Engineer: The target is a phospholipase from Paenibacillus, possibly just one domain of it, and the binder is a nanobody.

Target sequence: MIVMEEKFALPSRSFNYLLALPDAHNQDSVEEWPLILFLHGINRRGDDISLIRDYGLCTRLQQENELPFLLLAPQCPGHSSWTDELEPIMLLLHDILERYNVDRKRVYLTGFSMGGHAAWYYAAHKPGLFAAVSPISGWFNPDQAELLKDVPIWAFHGDSDDVVPFERTHEMIEALKEHNPQVRFTPISGEGHRIMHHAYDQEEWIEWLLSHKHED

Starting nanobody: QVQLVESGGGLVQAGGSLRLSCAASGRTISTYDAGWFRQAPGKEREFVAVVSWNGGSTDYAHSVKGRFTISRDNAKNTVYLQMNSLKPEDTAVYYCAVGGFGALPSTYDYWGQGTQVTVSS

A model of the two together, with the target as the first chain:
Amino acid sequence: MIVMEEKFALPSRSFNYLLALPDAHNQDSVEEWPLILFLHGINRRGDDISLIRDYGLCTRLQQENELPFLLLAPQCPGHSSWTDELEPIMLLLHDILERYNVDRKRVYLTGFSMGGHAAWYYAAHKPGLFAAVSPISGWFNPDQAELLKDVPIWAFHGDSDDVVPFERTHEMIEALKEHNPQVRFTPISGEGHRIMHHAYDQEEWIEWLLSHKHED
Amino acid sequence: QVQLVESGGGLVQAGGSLRLSCAASGRTISTYDAGWFRQAPGKEREFVAVVSWNGGSTDYAHSVKGRFTISRDNAKNTVYLQMNSLKPEDTAVYYCAVGGFGALPSTYDYWGQGTQVTVSS
Repeated sequence: MIVMEEKFALPSRSFNYLLALPDAHNQDSVEEWPLILFLHGINRRGDDISLIRDYGLCTRLQQENELPFLLLAPQCPGHSSWTDELEPIMLLLHDILERYNVDRKRVYLTGFSMGGHAAWYYAAHKPGLFAAVSPISGWFNPDQAELLKDVPIWAFHGDSDDVVPFERTHEMIEALKEHNPQVRFTPISGEGHRIMHHAYDQEEWIEWLLSHKHED
Repeated sequence: QVQLVESGGGLVQAGGSLRLSCAASGRTISTYDAGWFRQAPGKEREFVAVVSWNGGSTDYAHSVKGRFTISRDNAKNTVYLQMNSLKPEDTAVYYCAVGGFGALPSTYDYWGQGTQVTVSS
């Protein structure tokens, strides 16, 4: 993987992001690659990119194995939330889609905690953008489940989570039963809030994401 | 479908006290974090206080620490804000919110209509 740590410039501010490219990626080629957008939890906000370097899905970049996708991991500004940063993150994502050989039909979204909520929220507010979404230890408004009717979802939550109660994901899964036939839920028995490794360390999770492609 | 109705606002002299109540209906809020936020004229909405879903933790804006106390009664499906030692700077519309996370108002799913608190000098 070729790993870049950069700033994305907006008219009055900037924020950090990490972009990882497969070594085989060539922007002058016709070969297109899938992309995963990863959204971190609240404690990794700020202007110090080292806070996300060894965190969540980014921990896989330290492995010898090549990843079969581009990884985009922005850093949420201090005092902000991913909810407030939706449009800036969409500008970043669009910029990456223009500069690199990404298959626009294979853009995926995942996040943890604050980022898990954002995975639900971004999928709901940007219908048709993500080919599949994996919220980890997140929450969302079950009364808005219809907004998620067309996106494959694989959610994870620890049943002993004392930060975000398990019931928040469970109520989303129940609400989605009437709207979305492509919902998968993996409860993690006996585990609390910090369960990203139960999703991100398993090859089935990567294979599941990559099996989804938008139809045109 | 959660409906939130705030009550207990009004006009009070500086140094006085008020107790706000937020009654939830439509669904139990026992698994939702609950918070109070406020908006003064010409200012952005700001965090006041939050209590976790299980009552295990609370947090307060620096400007209200030691004066305000958030609490919840899950049996009554209600959230409270006890406001003591009120100052003119506390004048605002106070909003109850549930279904979010911490001090981050944009993460909250459900909001009340607000109750006016006016503190005269």

Where is the site?

Analyst: It spans several loops and neighboring helices of the target. Ile42, Trp139, Val163, Val164 and Pro165 offer nonpolar surface, while Ser81, Asp84, Asn141, Asp143, Arg168 and Glu171 offer polar and charged groups. Numbering runs sequentially along each chain and follows no antibody scheme. All structures and binding effects here are computed predictions, presumably reasonable but not measured.

Engineer: What happens with Tyr32→Phe/Phe101→Ile, in the binder's CDR1 and CDR3?

Analyst: Predicted affinity is about unchanged, so the starting design stays. Phe32 still rests against target Arg168 but lacks the hydroxyl that hydrogen-bonds to Glu171. Phe101 contacts target Ile42, Trp139, Val163 and Val164, whereas the smaller Ile101 keeps only Trp139. Meanwhile, binder Arg27 moves its salt bridge from target Asp143 to Glu171, and binder Trp53 gains hydrogen bonds to the target backbone at Asp162 and Val163. These gains may offset the losses.

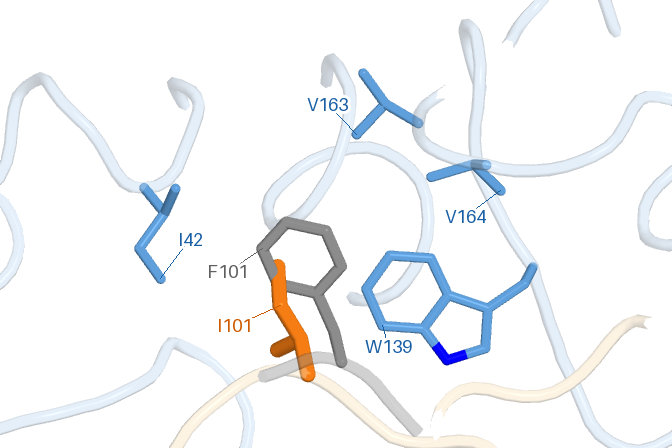
Phe101→Ile, with the old side chain in gray, the new one in orange, and target Ile42, Trp139, Val163 and Val164 in blue. These views use one predicted model apiece and draw its polar contacts as dashes; a bond that most other predictions lack is treated as absent in the text.

Engineer: What about Asp109→Phe in CDR3?

Analyst: Predicted binding is far weaker. Asp109 lies against target Asn141 and forms a salt bridge with Arg168. The variant cannot be placed reliably on the target, so its contacts are unknown, but a bulky, uncharged ring plausibly fits poorly among these polar neighbors.

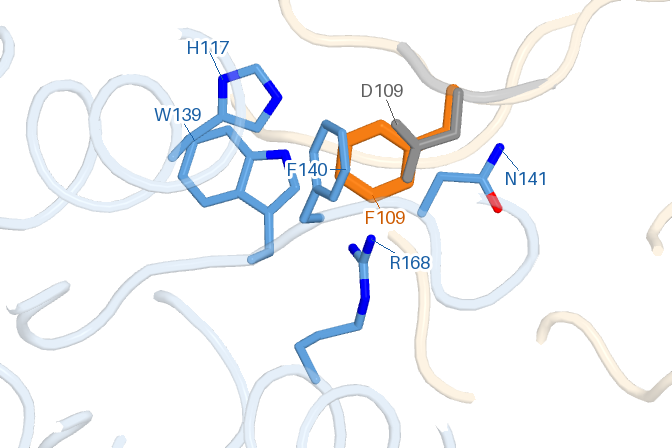
Asp109→Phe, overlaid on the earlier design's pose, with target residues including Asn141 and Arg168.

Engineer: How does Gly99→Ser/Phe101→Gly fare, both in CDR3?

Analyst: Predicted affinity falls sharply. Ser99 keeps the backbone hydrogen bond to target Arg168 and adds another through its side chain, but Gly101 makes no lasting contact with the nonpolar patch. Binder Thr107 loses target Trp139 and binder Asp109 loses its salt bridge, although binder Leu104 picks up target Ser80. Uncovering the patch is a likely cost, but the serine may contribute too.

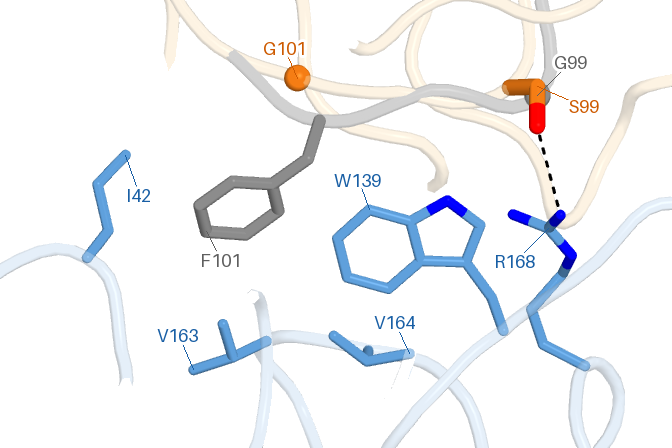
Gly99→Ser/Phe101→Gly with target Ile42, Trp139, Val163, Val164 and Arg168.

Engineer: And Ser52→Met in CDR2?

Analyst: It is predicted to be tolerated, with no clear benefit, and is not carried forward. Neither side chain steadily touches the target, which may explain the indifference. Elsewhere, binder Trp53 gains a hydrogen bond to the backbone of target Val163, while binder Leu104 loses contact with target Ser81.

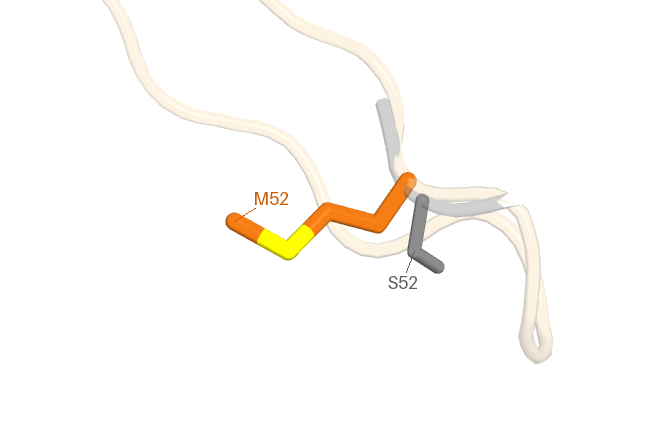
Ser52→Met, with no target residue near enough to draw.

Engineer: What does Gly100→Leu/Leu104→Val do to CDR3?

Analyst: It makes a much poorer predicted binder. Gly100 only grazes target Trp139 and Arg168, and Leu104 leans on target Ser81. No dependable bound arrangement emerges for the variant. Leucine might crowd position 100 or disfavor a backbone shape that glycine allows, but that cannot be separated from shortening residue 104.

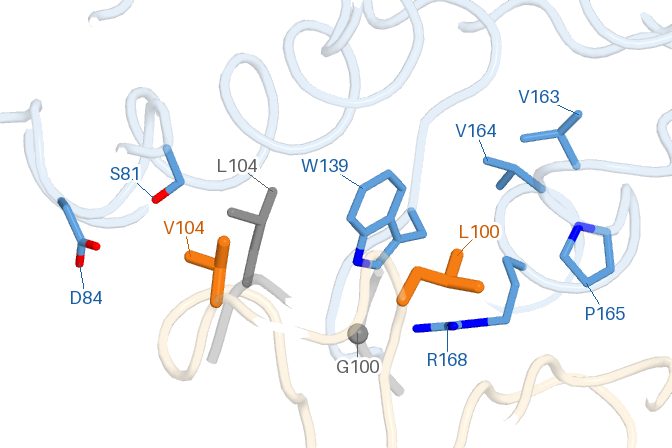
Gly100→Leu/Leu104→Val with target residues including Ser81, Trp139 and Arg168.

Engineer: In the same loop, what about Gly99→Pro/Leu104→Asn?

Analyst: The pair is predicted to be severely damaging, and the variant's placement is too uncertain to describe. Gly99 hydrogen-bonds to target Arg168 through its backbone, whose geometry proline would restrict. Asparagine also puts a polar amide where leucine meets target Ser81. Either replacement could be responsible.

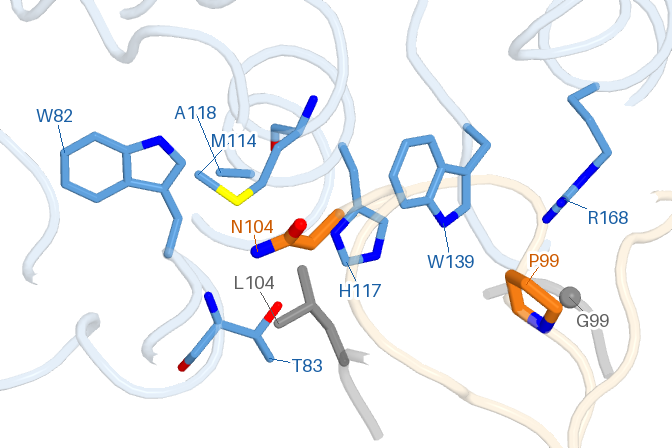
Gly99→Pro/Leu104→Asn, overlaid on the earlier design's pose, with target residues including Thr83, Trp139 and Arg168.

Engineer: Suppose the replacements are Arg27→Ala/Leu104→Thr, in CDR1 and CDR3.

Analyst: Predicted binding is much weaker. Ala27 cannot form arginine's salt bridge to target Asp143, and binder Gln1 loses its backbone hydrogen bond to that same residue. Thr104 still touches target Ser81, but binder Ser106 trades its hydrogen bond to Ser81 for one to target Thr83, and binder Phe101 loses target Val163. A new contact between binder Thr31 and target Pro165 apparently does not compensate. With both loops disturbed, neither replacement can take the blame alone.

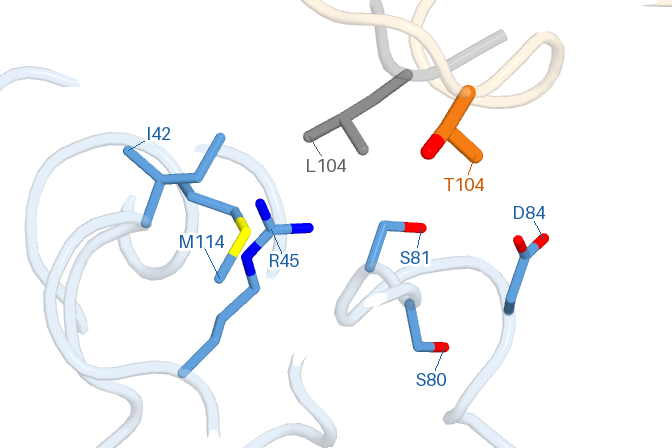
Leu104→Thr with target residues including Ile42, Ser80, Ser81 and Asp84.

Engineer: How about Gly56→Asp/Ala103→Gly, in CDR2 and CDR3?

Analyst: Predicted affinity rises, and this variant becomes the best design so far. Neither position has a stable target contact before or after, so contacts do not explain the gain. A change in loop shape or surface charge is conceivable. Both replacements are carried forward, their separate effects unknown.

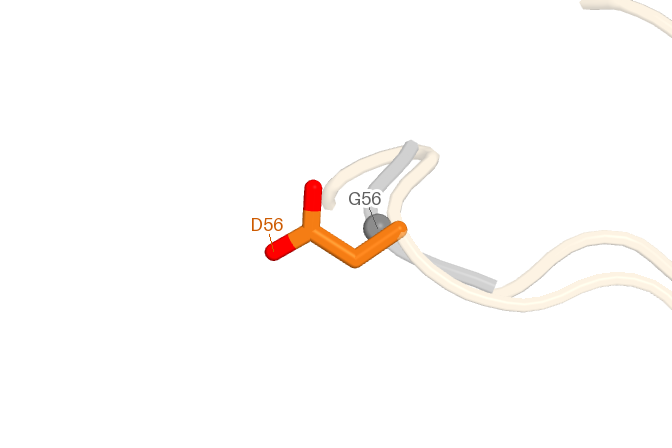
Gly56→Asp, with no target residue close enough to show.

Engineer: On that new background, what does Asp109→Phe do?

Analyst: Predicted affinity again falls steeply. The aspartate that meets target Asn141 and Arg168 is gone, and once more no trustworthy pose results. The same outcome on two backgrounds supports the inference that this polar spot is unsuited to a large aromatic group.

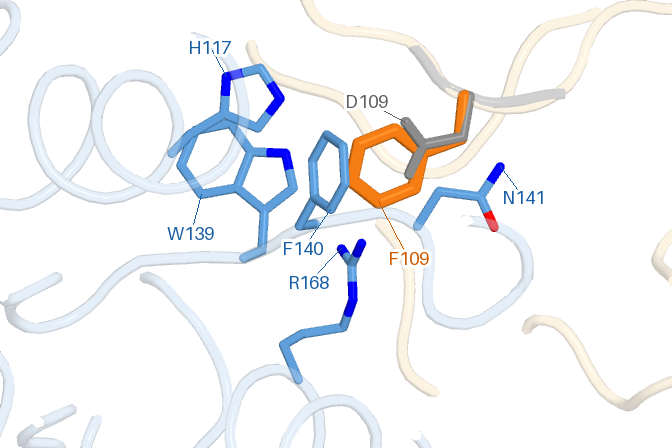
Asp109→Phe, superimposed on the earlier design's pose, with target residues including Trp139, Asn141 and Arg168.

Engineer: What about Pro105→Met in CDR3?

Analyst: It is predicted to be advantageous and joins the best design so far. Neither proline nor methionine steadily contacts the target, though binder Trp53 gains a hydrogen bond to the backbone of target Val163. Releasing proline's constraint may let the loops settle more favorably, which would be an indirect effect.

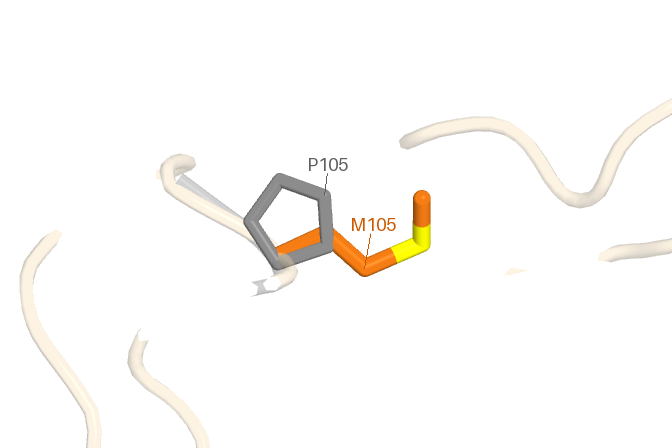
Pro105→Met, with no target residue within drawing range.

Engineer: And Gly99→Gln, by itself?

Analyst: That variant is a far poorer predicted binder. In the best design so far, the Gly99 backbone hydrogen-bonds to target Trp139 and Arg168. Gln99 bonds to target Asn141 instead, while binder Asp109 loses its salt bridge and binder Gln1 no longer rests on target Asp143. Glycine probably permits a close backbone approach that a long side chain disrupts.

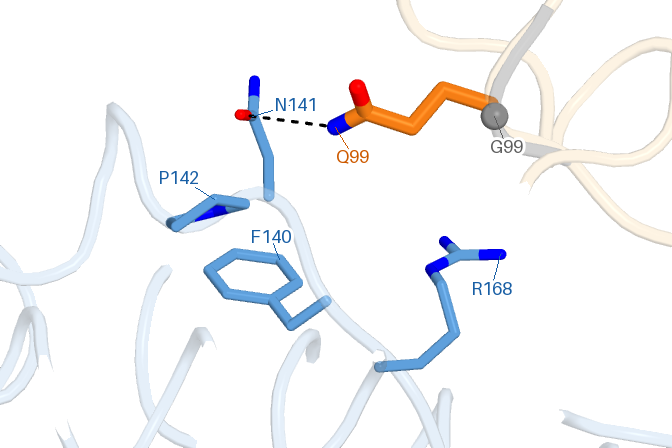
Gly99→Gln with target Phe140, Asn141, Pro142 and Arg168.

Engineer: What comes of Thr31→Asp/Tyr110→Leu, in CDR1 and CDR3?

Analyst: Predicted binding is far weaker, with no reliable picture of the new complex. Thr31 sits against target Pro165 and Glu167, so an aspartate there could meet charge repulsion. Leucine cannot reproduce the hydrogen bonds from Tyr110 to target Asn141 and Asp143. The variant does not reveal which change matters more.

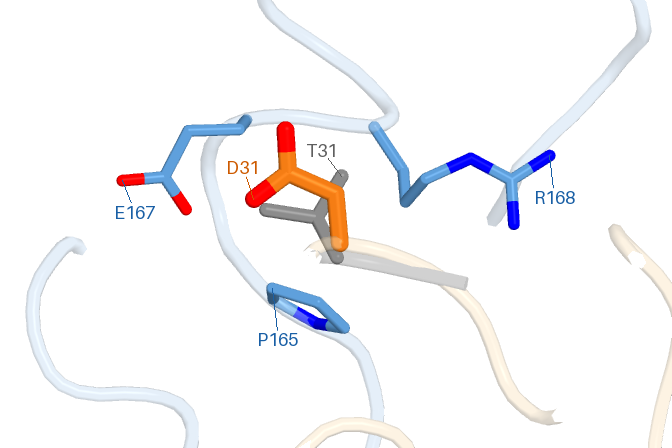
Thr31→Asp, overlaid on the earlier design's pose, with target Pro165, Glu167 and Arg168.

Engineer: How does Phe101→Ser fare alone?

Analyst: Predicted affinity falls. Ser101 retains target Trp139 but gives up Ile42, Val163 and Val164. Binder Ser106 switches from packing against target Thr83 to hydrogen-bonding with it, and binder Gln1 loses its packing against target Asp143. Isoleucine also keeps only Trp139, yet is tolerated in its paired variant, so nonpolar bulk may matter more here than the ring itself.

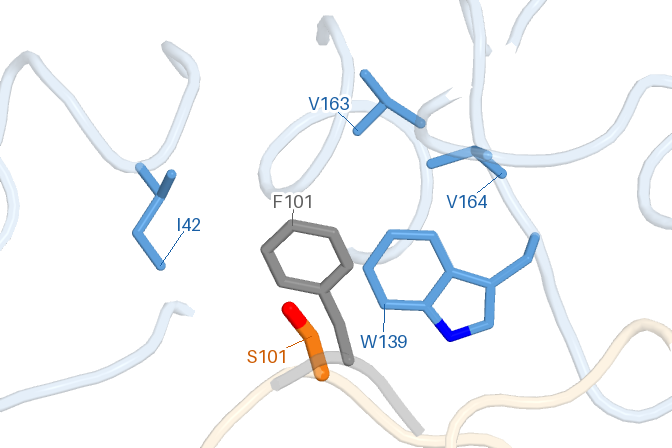
Phe101→Ser with target Ile42, Trp139, Val163 and Val164.

Engineer: What about Tyr110→Phe?

Analyst: Predicted binding is about the same, and tyrosine stays. Without the hydroxyl, the hydrogen bonds to target Asn141 and Asp143 disappear, but the ring lies against Asn141. Binder Gln1 stops packing against Asp143, and binder Asp109 loses its salt bridge to target Arg168. These interactions therefore seem dispensable here, suggesting that Asp109→Phe costs more than just a salt bridge.

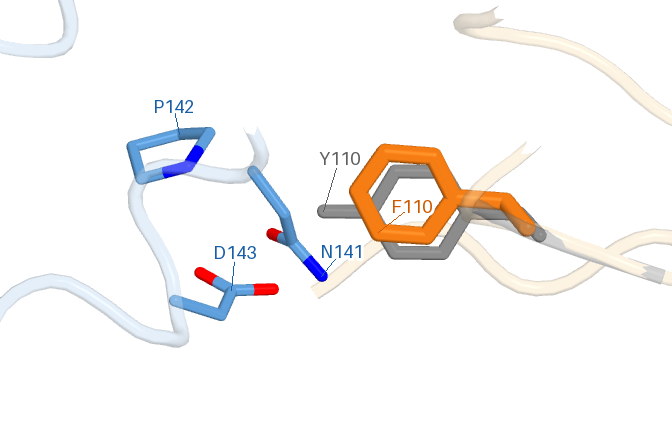
Tyr110→Phe with target Asn141, Pro142 and Asp143.

Engineer: And Trp53→Lys/Ser106→Thr, in CDR2 and CDR3?

Analyst: Together they are predicted to be highly damaging. Trp53 covers target Asp162 and Pro165 and bonds to the Val163 backbone, while Ser106 hydrogen-bonds to target Ser81 and Asp84 and touches Thr83. The variant has no convincing placement. Lysine lacks tryptophan's broad face, and threonine's extra methyl might crowd its neighbors, but neither effect is isolated.

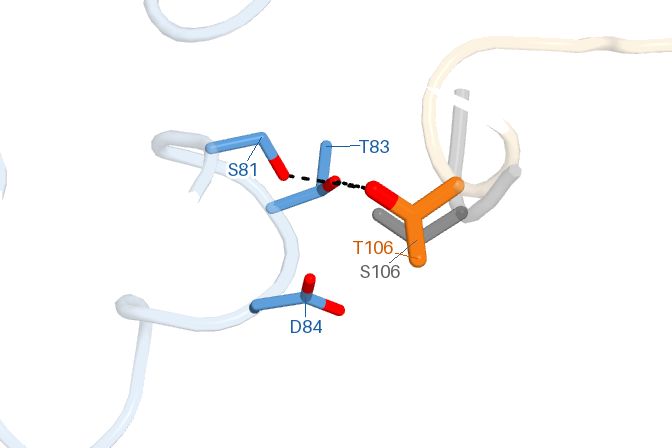
Ser106→Thr with target Ser81, Thr83 and Asp84.

Engineer: Which design is best overall?

Analyst: The one carrying Gly56→Asp/Ala103→Gly/Pro105→Met. It is a far better predicted binder than the start, with a confidently modelled interface, although none of the replaced residues steadily touches the target.

Final nanobody: QVQLVESGGGLVQAGGSLRLSCAASGRTISTYDAGWFRQAPGKEREFVAVVSWNGDSTDYAHSVKGRFTISRDNAKNTVYLQMNSLKPEDTAVYYCAVGGFGGLMSTYDYWGQGTQVTVSS

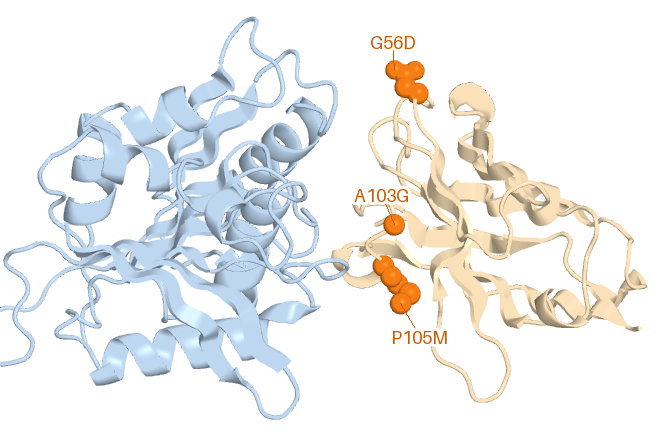
The final complex, with the target in pale blue, the binder in pale orange, and side chains that differ from the start as orange spheres.

Engineer: So what does this target want from a binder?

Analyst: The predictions favor an interface built around CDR3. That means glycine at binder position 99, bringing its backbone to target Trp139 and Arg168, a sizable nonpolar side chain at binder 101 for the patch around Trp139, and aspartate over phenylalanine at binder 109. Either tyrosine or phenylalanine serves at binder 110, beside target Asn141.

With less certainty, because the evidence comes from paired replacements, they favor keeping the binder's positive Arg27, uncharged Thr31, aromatic Trp53, tiny Gly100, nonpolar Leu104 and small, hydrogen-bonding Ser106. They argue against a long side chain at 99, a bulky ring at 109 or a very small residue at 101. The predicted gains come from preserving the contact residues and adjusting the loop positions around them.